The target is an EthD domain-containing protein from unclassified Candidatus Rokubacteria.

Target sequence: MVGSFDFNRERFTLDQAERHYREYHVPLARRLPGLRRYVIGPLVATRTVPAERHRAAILGFDSLEALRAAYGSPVGQELRVDEGNLLAQPRAILLAGEEIL

Starting minibinder: MSDIEEFKEIAKKLKDGEIAATELGDAEIWLARKDGYLFLFIAGKLSEEEKEELIEFLDEIKKELGIDEEIIEKIKDIIRENENVVIKAKLPIR

Folding the sequences together gives this model.
Amino acid sequence: MVGSFDFNRERFTLDQAERHYREYHVPLARRLPGLRRYVIGPLVATRTVPAERHRAAILGFDSLEALRAAYGSPVGQELRVDEGNLLAQPRAILLAGEEIL
Amino acid sequence: MSDIEEFKEIAKKLKDGEIAATELGDAEIWLARKDGYLFLFIAGKLSEEEKEELIEFLDEIKKELGIDEEIIEKIKDIIRENENVVIKAKLPIR
Repeated sequence: MVGSFDFNRERFTLDQAERHYREYHVPLARRLPGLRRYVIGPLVATRTVPAERHRAAILGFDSLEALRAAYGSPVGQELRVDEGNLLAQPRAILLAGEEIL
Repeated sequence: MSDIEEFKEIAKKLKDGEIAATELGDAEIWLARKDGYLFLFIAGKLSEEEKEELIEFLDEIKKELGIDEEIIEKIKDIIRENENVVIKAKLPIR
């Protein structure tokens, strides 16, 4: 899964959102069952991706079924709630299949 | 400057921990650099002209980042052979 988002500026200042992301959201996401890869970072702005689209994340699982099971877990449900409060305009794509090495 | 031309320059300068994305036609292209790897994700429908642009992009980042030619040629073949492209690659870089 690869995704990007803004922070919810209606509820958070940028500093509050970054602190909550670092101190609560990321530690929670690391606890997702079956999570094999978790890469986060700033999203580099382009003509099609404005600077307000602040961050991106890559979450790797062994399968689509493993991903769905993770988000159905208690940790995953809590994470979805936090996403609904913290994030604005989240977008994600799911890429099935094996990784080319 | 086209979006793919801008993305070439971004790819060359992408730092460890950084992520970049762009659109090409109806497809999304994602790059991430982490721990000596380039992660490449491509998903969507590409015209033949857009496929040529993407192939040129791949050749340039291969040269710039020292990516194995055999792996890049496999990716190009998938792009050529499919209307809807789905690529998920973890590429060692120099």

All structures and outcomes here are computed predictions, not laboratory measurements.

Problem: In the starting binder, our first working design, Glu18 rests on target Val44 and Glu28 on target Ile93. Does it bind better with p.Glu18Gly/p.Glu28Asp?

Solution: No, it is predicted to bind worse, so the working design stays. No reliable pose emerges. Glycine may loosen the binder's first strand, but the replacements are not tested separately here.

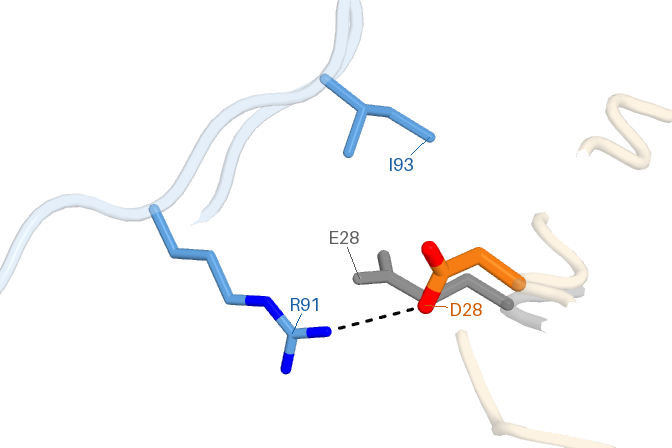
Replacement p.Glu28Asp, old side chain gray and new orange, with target Arg91 and Ile93 in blue. Here and below, any dashes link polar atoms that lie close in one sampled model; some don't hold up in repeat predictions, and the text doesn't count them.

Problem: Binder Lys74, in the third helix, has no lasting target contact. Would p.Lys74Arg be worth keeping?

Solution: Not especially; predicted binding barely changes, and lysine stays. Arginine, also positive, only grazes target Ile100, while binder Lys34 leaves target Val39.

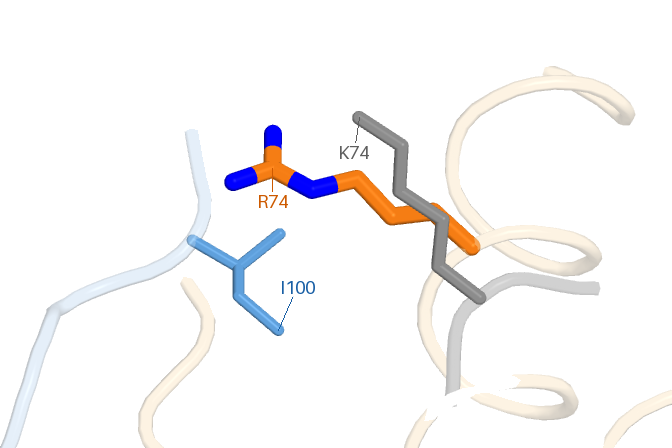
Replacement p.Lys74Arg with target Ile100.

Problem: Binder Ile19 lies against target Ile40, Leu43 and Ala56. Binder Ala21 brushes target Leu43, Thr46 and Val49, and binder Lys34 meets target Val39. Does p.Ile19Gly/p.Ala21Ile/p.Lys34Arg make a better or a worse binder?

Solution: A worse one, by prediction. Its placement is uncertain, perhaps because glycine leaves a hydrophobic patch uncovered.

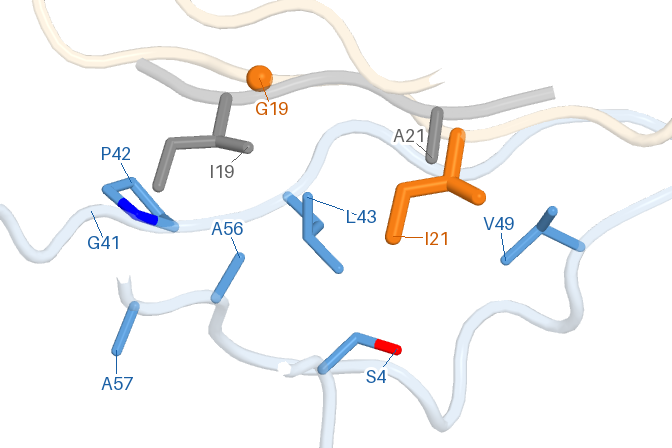
Replacements p.Ile19Gly/p.Ala21Ile with target Leu43, Val49 and Ala56.

Problem: Binder Ile19 also pairs its backbone with target Pro42 and Val44, while binder Ile71 skims target Ile100 and Leu101. Is binding better with p.Ile19Thr/p.Ile71Met?

Solution: No, it is predicted to be far worse, with no dependable pose. Threonine may be too small and polar for the patch around target Leu43.

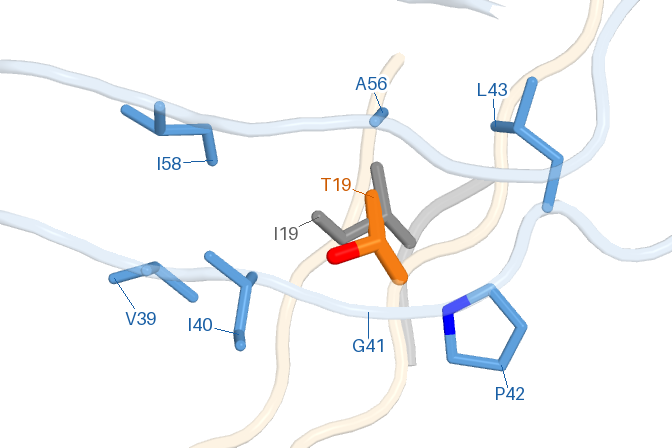
Replacement p.Ile19Thr with target Ile40, Leu43 and Ala56.

Problem: Binder Phe39, in the third strand, leans on target Arg37. Would p.Phe39Ile be worth adopting?

Solution: No, predicted binding declines. The complex is unresolved, but a flat ring plausibly suits the arginine better than a branched chain does.

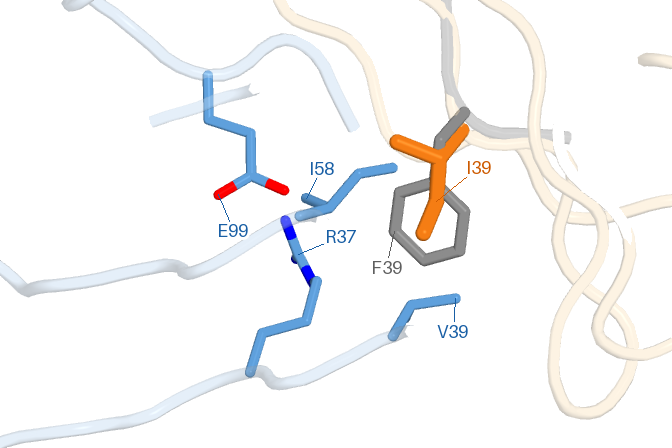
Replacement p.Phe39Ile with target Arg37, Val39 and Ile58.

Problem: In the binder's second strand, Glu28 touches target Ile93, and Trp30 covers target Val2 and Gly3. Does p.Glu28Asp/p.Trp30Tyr make a better or a worse binder?

Solution: A better one, as modelled, and it becomes the working design. Asp28 keeps target Ile93 and forms a salt bridge with target Arg91. Tyr30 lies against target Val2, Ser4 and Ile93 and hydrogen-bonds to the serine. Either new polar link could explain the gain.

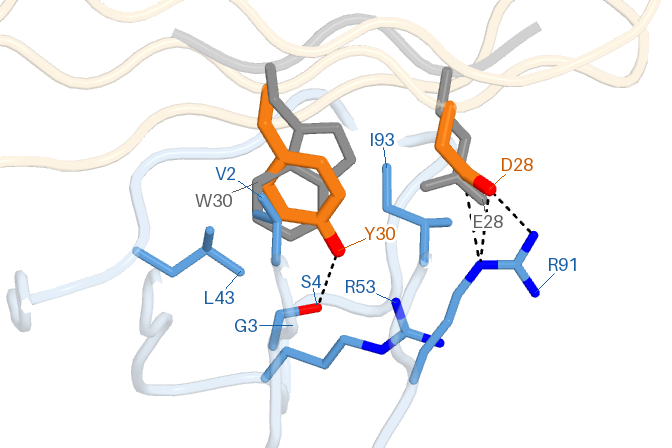
Replacements p.Glu28Asp/p.Trp30Tyr with target Val2, Ser4, Arg91 and Ile93.

Problem: Binder Phe7 touches target Thr46, and binder Ile75 target Ile100. Binder Lys88 lies along target Leu95 and Glu99, hydrogen-bonding to the target backbone at Leu95, Gly97 and Ile100. Is binding better with p.Phe7Trp/p.Ile75Met/p.Lys88Ala?

Solution: No, the prediction is far worse, and no pose is trustworthy. Losing lysine's reach to the target's terminal loop is one possible cause.

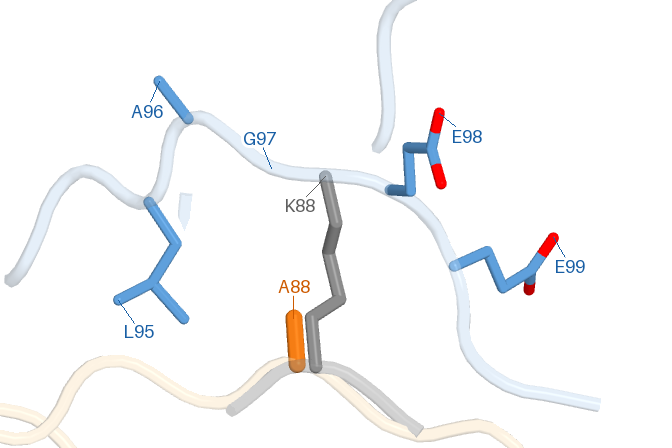
Replacement p.Lys88Ala with target Leu95, Gly97 and Glu99.

Problem: Binder Ala21 now pairs its backbone with target Val44 and Thr46. Would p.Ala21Asp be worth keeping?

Solution: No, predicted binding falls sharply, with no settled pose. Aspartate probably brings charge and bulk where the backbones need to sit close.

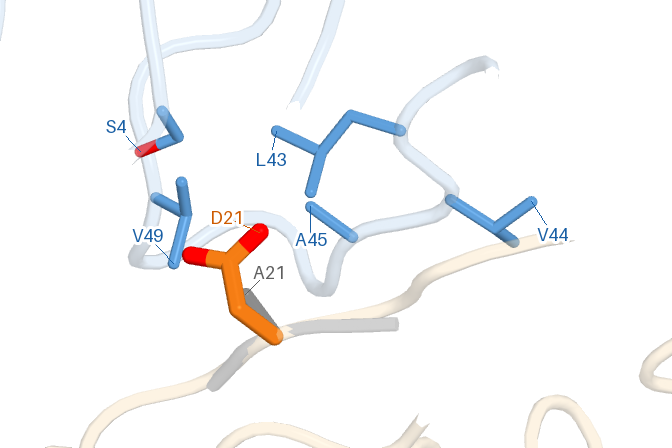
Replacement p.Ala21Asp, overlaid on the earlier pose, with target Leu43, Val44 and Val49.

Problem: Binder Gly17 skims target Ile40, Gly41 and Pro42, and binder Val86 rests on target Leu95. Does p.Gly17Tyr/p.Val86Trp make a better or a worse binder?

Solution: A worse one, by prediction. The larger side chains find no new partners, and binder Lys88 loses its hydrogen bond to target Leu95, suggesting unhelpful crowding.

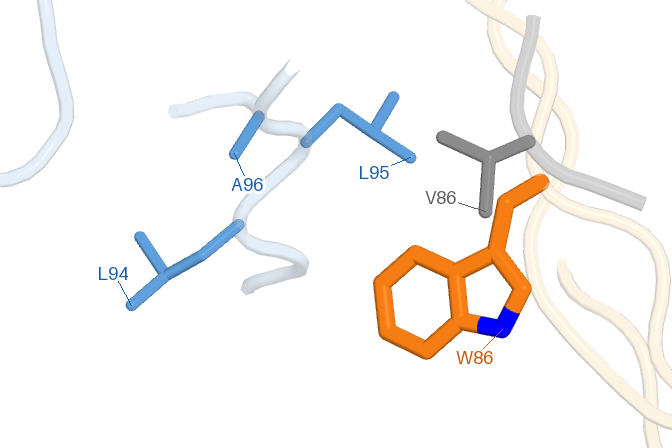
Replacement p.Val86Trp with target Leu94, Leu95 and Ala96.

Problem: Binder Phe41, in the third strand, sits against target Val2, Ile58 and Leu95. Is binding better with p.Phe41Tyr?

Solution: Yes, predicted binding is better, and the replacement joins the working design. Tyrosine keeps the same hydrophobic partners, while binder Ala43 shifts from target Ile93 to Leu95. These contacts do not clearly explain the gain.

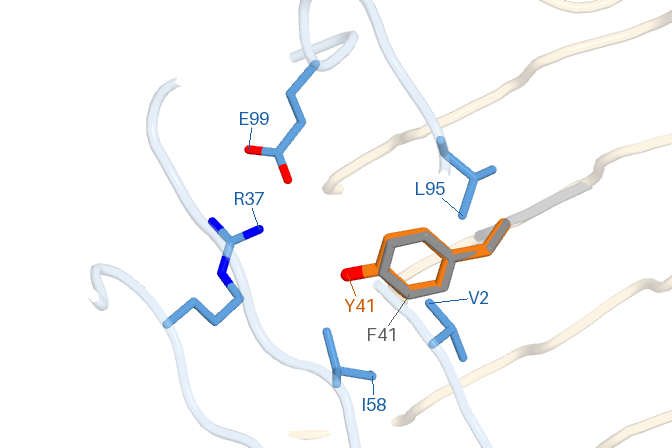
Replacement p.Phe41Tyr with target Val2, Ile58 and Leu95.

Problem: Binder Met1 hydrogen-bonds through its backbone to target Arg47. Would p.Met1His be worth adopting?

Solution: No, modelled binding declines. Histidine only brushes the arginine, and the missing bond may be the cost. Binder Ile19 gains target Ile58, but binder Ala43 loses target Leu95.

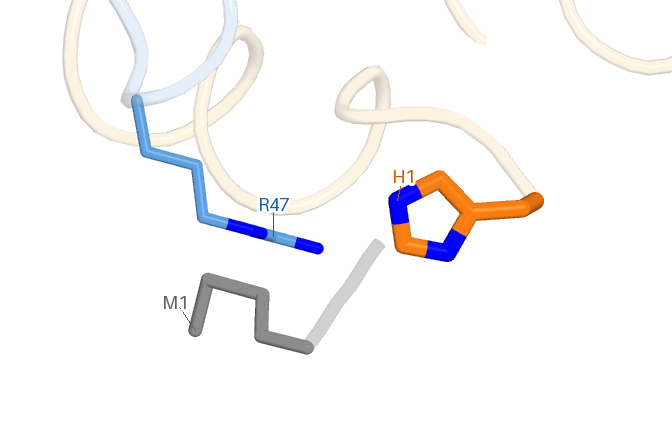
Replacement p.Met1His with target Arg47, the old binder overlaid on the new pose.

Problem: Binder Glu18 rests on target Val44, and binder Ala32 scarcely reaches target Ile58. Does p.Glu18Ser/p.Ala32Ile make a better or a worse binder?

Solution: A worse one, as computed. Ile32 now presses on target Ile58, and binder Tyr41 hydrogen-bonds to target Arg37. However, Ser18 gives up target Val44, and contacts to target Ile40 and Leu95 are lost elsewhere, apparently outweighing the gains.

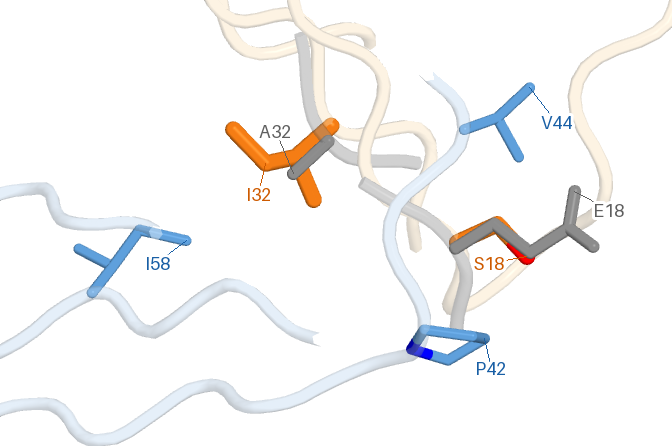
Replacements p.Glu18Ser/p.Ala32Ile with target Pro42, Val44 and Ile58.

Problem: Binder Ile19 touches target Ile40 and Ala56, binder Ala43 target Leu95, and binder Ile71 target Leu101. Is binding better with p.Ile19Phe/p.Ala43Lys/p.Ile71Val?

Solution: Yes, it is predicted to be far better, and this becomes the working design. Phe19 keeps its backbone pairing and spreads across target Val39, Ile40, Gly41, Leu43, Ala56, Ala57 and Ile58. Lys43 lies on target Ile93 and hydrogen-bonds to the backbone of target Leu94, while Val71 retains target Leu101. Fuller hydrophobic coverage probably helps, though this round isolates no single replacement.

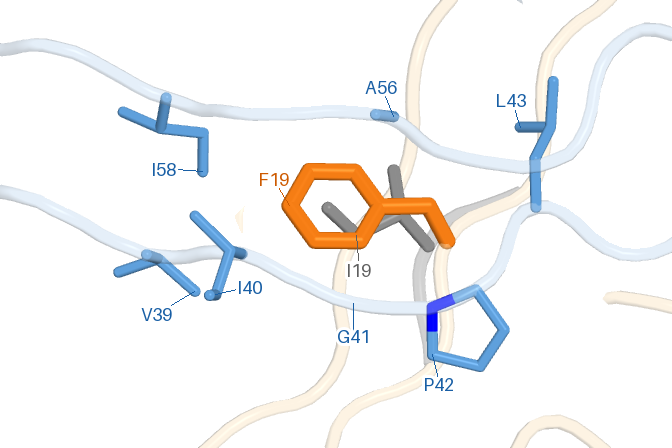
Replacement p.Ile19Phe with target Val39, Ile40, Leu43, Ala56 and Ile58.

Problem: Binder Ile10 touches target Val44 and Thr46, binder Phe19 covers its hydrophobic patch, and binder Lys34 meets target Val39. Would p.Ile10Lys/p.Phe19Trp/p.Lys34Asn be worth keeping?

Solution: No, predicted binding drops steeply, and the binder cannot be placed reliably. Tryptophan may overfill the patch, though the other replacements could also contribute.

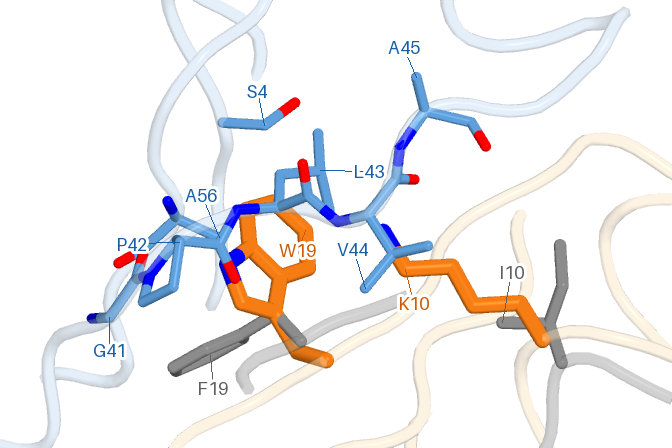
Replacements p.Ile10Lys/p.Phe19Trp, overlaid on the earlier pose, with target Leu43, Val44 and Ala56.

Problem: Binder Ile10 lies on target Val44 and Thr46, binder Thr22 grazes target Thr48, and binder Ile87 meets target Ile100. Does p.Ile10Thr/p.Thr22Glu/p.Ile87Val make a better or a worse binder?

Solution: Neither; predicted binding stays comparable, and the working design stands. Thr10 keeps target Val44, Glu22 finds no stable partner, and Val87 skims target Leu95 and Ile100. The lost contacts seem dispensable.

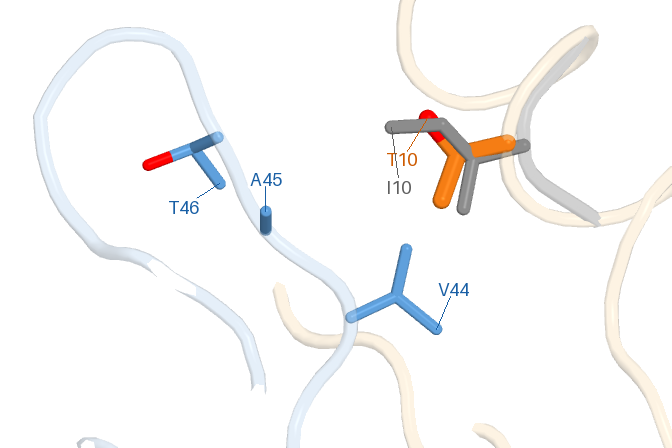
Replacement p.Ile10Thr with target Val44, Ala45 and Thr46.

Problem: Binder Glu18 touches target Val44, binder Phe19 the patch around target Leu43, and binder Val71 target Leu101. Is binding better with p.Glu18Leu/p.Phe19Asp/p.Val71Thr?

Solution: No, it is computed to be far worse, without a credible pose. Burying aspartate's charge among hydrophobic residues is a likely penalty.

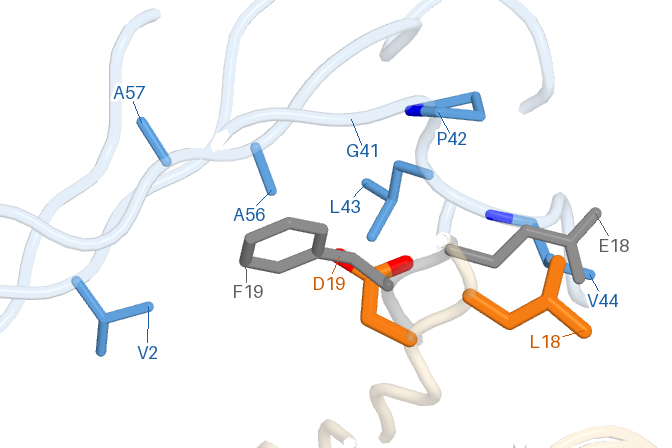
Replacements p.Glu18Leu/p.Phe19Asp, overlaid on the earlier pose, with target Leu43, Val44 and Ala56.

Problem: Binder Ile87, in the fourth strand, rests on target Ile100. Would p.Ile87Val alone be worth adopting?

Solution: Not especially; predicted binding hardly moves, and isoleucine stays. The shorter valine only brushes target Leu95 and Ile100, suggesting that close packing here matters little.

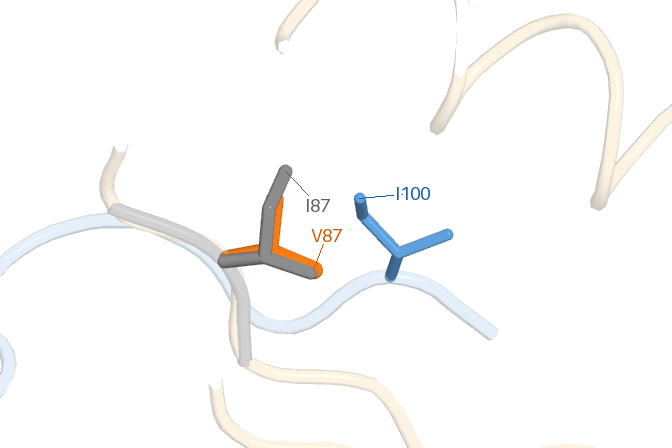
Replacement p.Ile87Val with target Ile100.

Problem: Target Arg47 hydrogen-bonds to binder Met1 and forms a salt bridge with binder Asp3, while binder Phe39 touches target Arg37 and Ile58. Does p.Met1Val/p.Asp3Lys/p.Phe39Tyr make a better or a worse binder?

Solution: A far worse one, by prediction, with its position unresolved. Reversing the charge at binder position 3 may turn attraction into repulsion, although it is not tested alone.

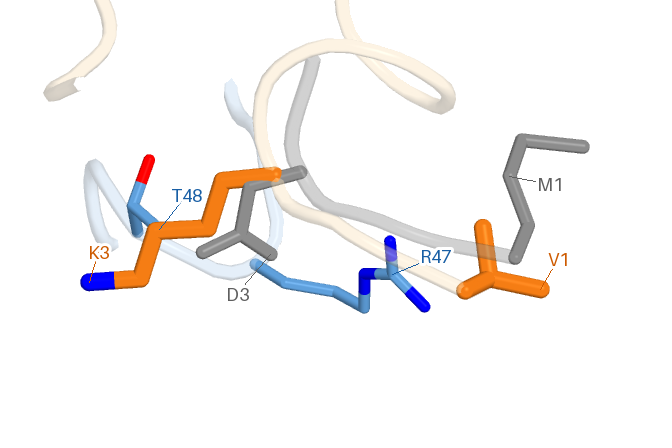
Replacements p.Met1Val/p.Asp3Lys, overlaid on the earlier pose, with target Arg47 and Thr48.

Problem: Binder Leu14, in the loop before the first strand, lightly touches target Val44. Is binding better with p.Leu14Ile?

Solution: No, it is predicted to be far worse, with no reliable pose. So slight a contact does not explain this; branching nearer the backbone may distort the binder's loop.

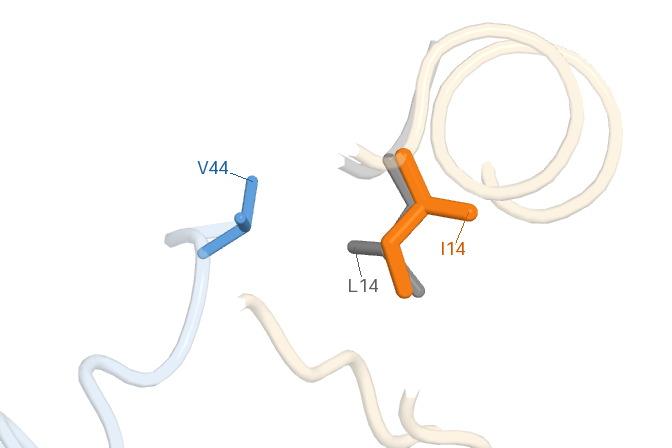
Replacement p.Leu14Ile, overlaid on the earlier pose, with target Val44.

The best design overall carries p.Ile19Phe/p.Glu28Asp/p.Trp30Tyr/p.Phe41Tyr/p.Ala43Lys/p.Ile71Val. Its interface is confidently modelled, and it is predicted to bind far better than the starting binder.

Final sequence: MSDIEEFKEIAKKLKDGEFAATELGDADIYLARKDGYLFLYIKGKLSEEEKEELIEFLDEIKKELGIDEEVIEKIKDIIRENENVVIKAKLPIR

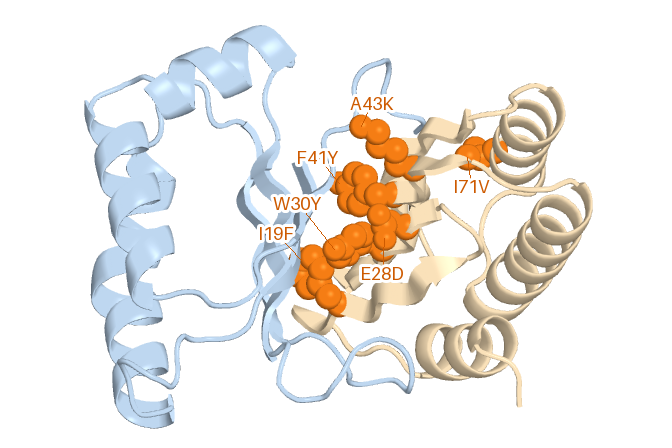
The final complex, target pale blue and binder pale orange, with side chains that differ from the start as orange spheres.

The predictions favor a binder whose first strand pairs with target Pro42 and Val44, with phenylalanine at binder position 19 covering the hydrophobic patch around target Ile40, Leu43 and Ala56. They also favor aromatic rings across the binder's sheet: Tyr30 bonding to target Ser4, Phe39 against target Arg37, and Tyr41 on target Val2, Ile58 and Leu95.

Around this core, the favored design has acidic residues at binder positions 3 and 6 facing target Arg47, and at 23 and 28 facing target Arg91. Binder Lys43 and Lys88 hydrogen-bond to the backbone of the target's terminal loop. Several of these preferences are inferred from grouped replacements or from contacts alone.

The predictions favor leaving binder Met1, Leu14, Ala21 and Phe39 in place. Less certainly, they argue against tiny, polar or oversized side chains at binder position 19, shortening Glu18 or Lys88, adding bulk at 17 and 86, and placing a positive charge at 3.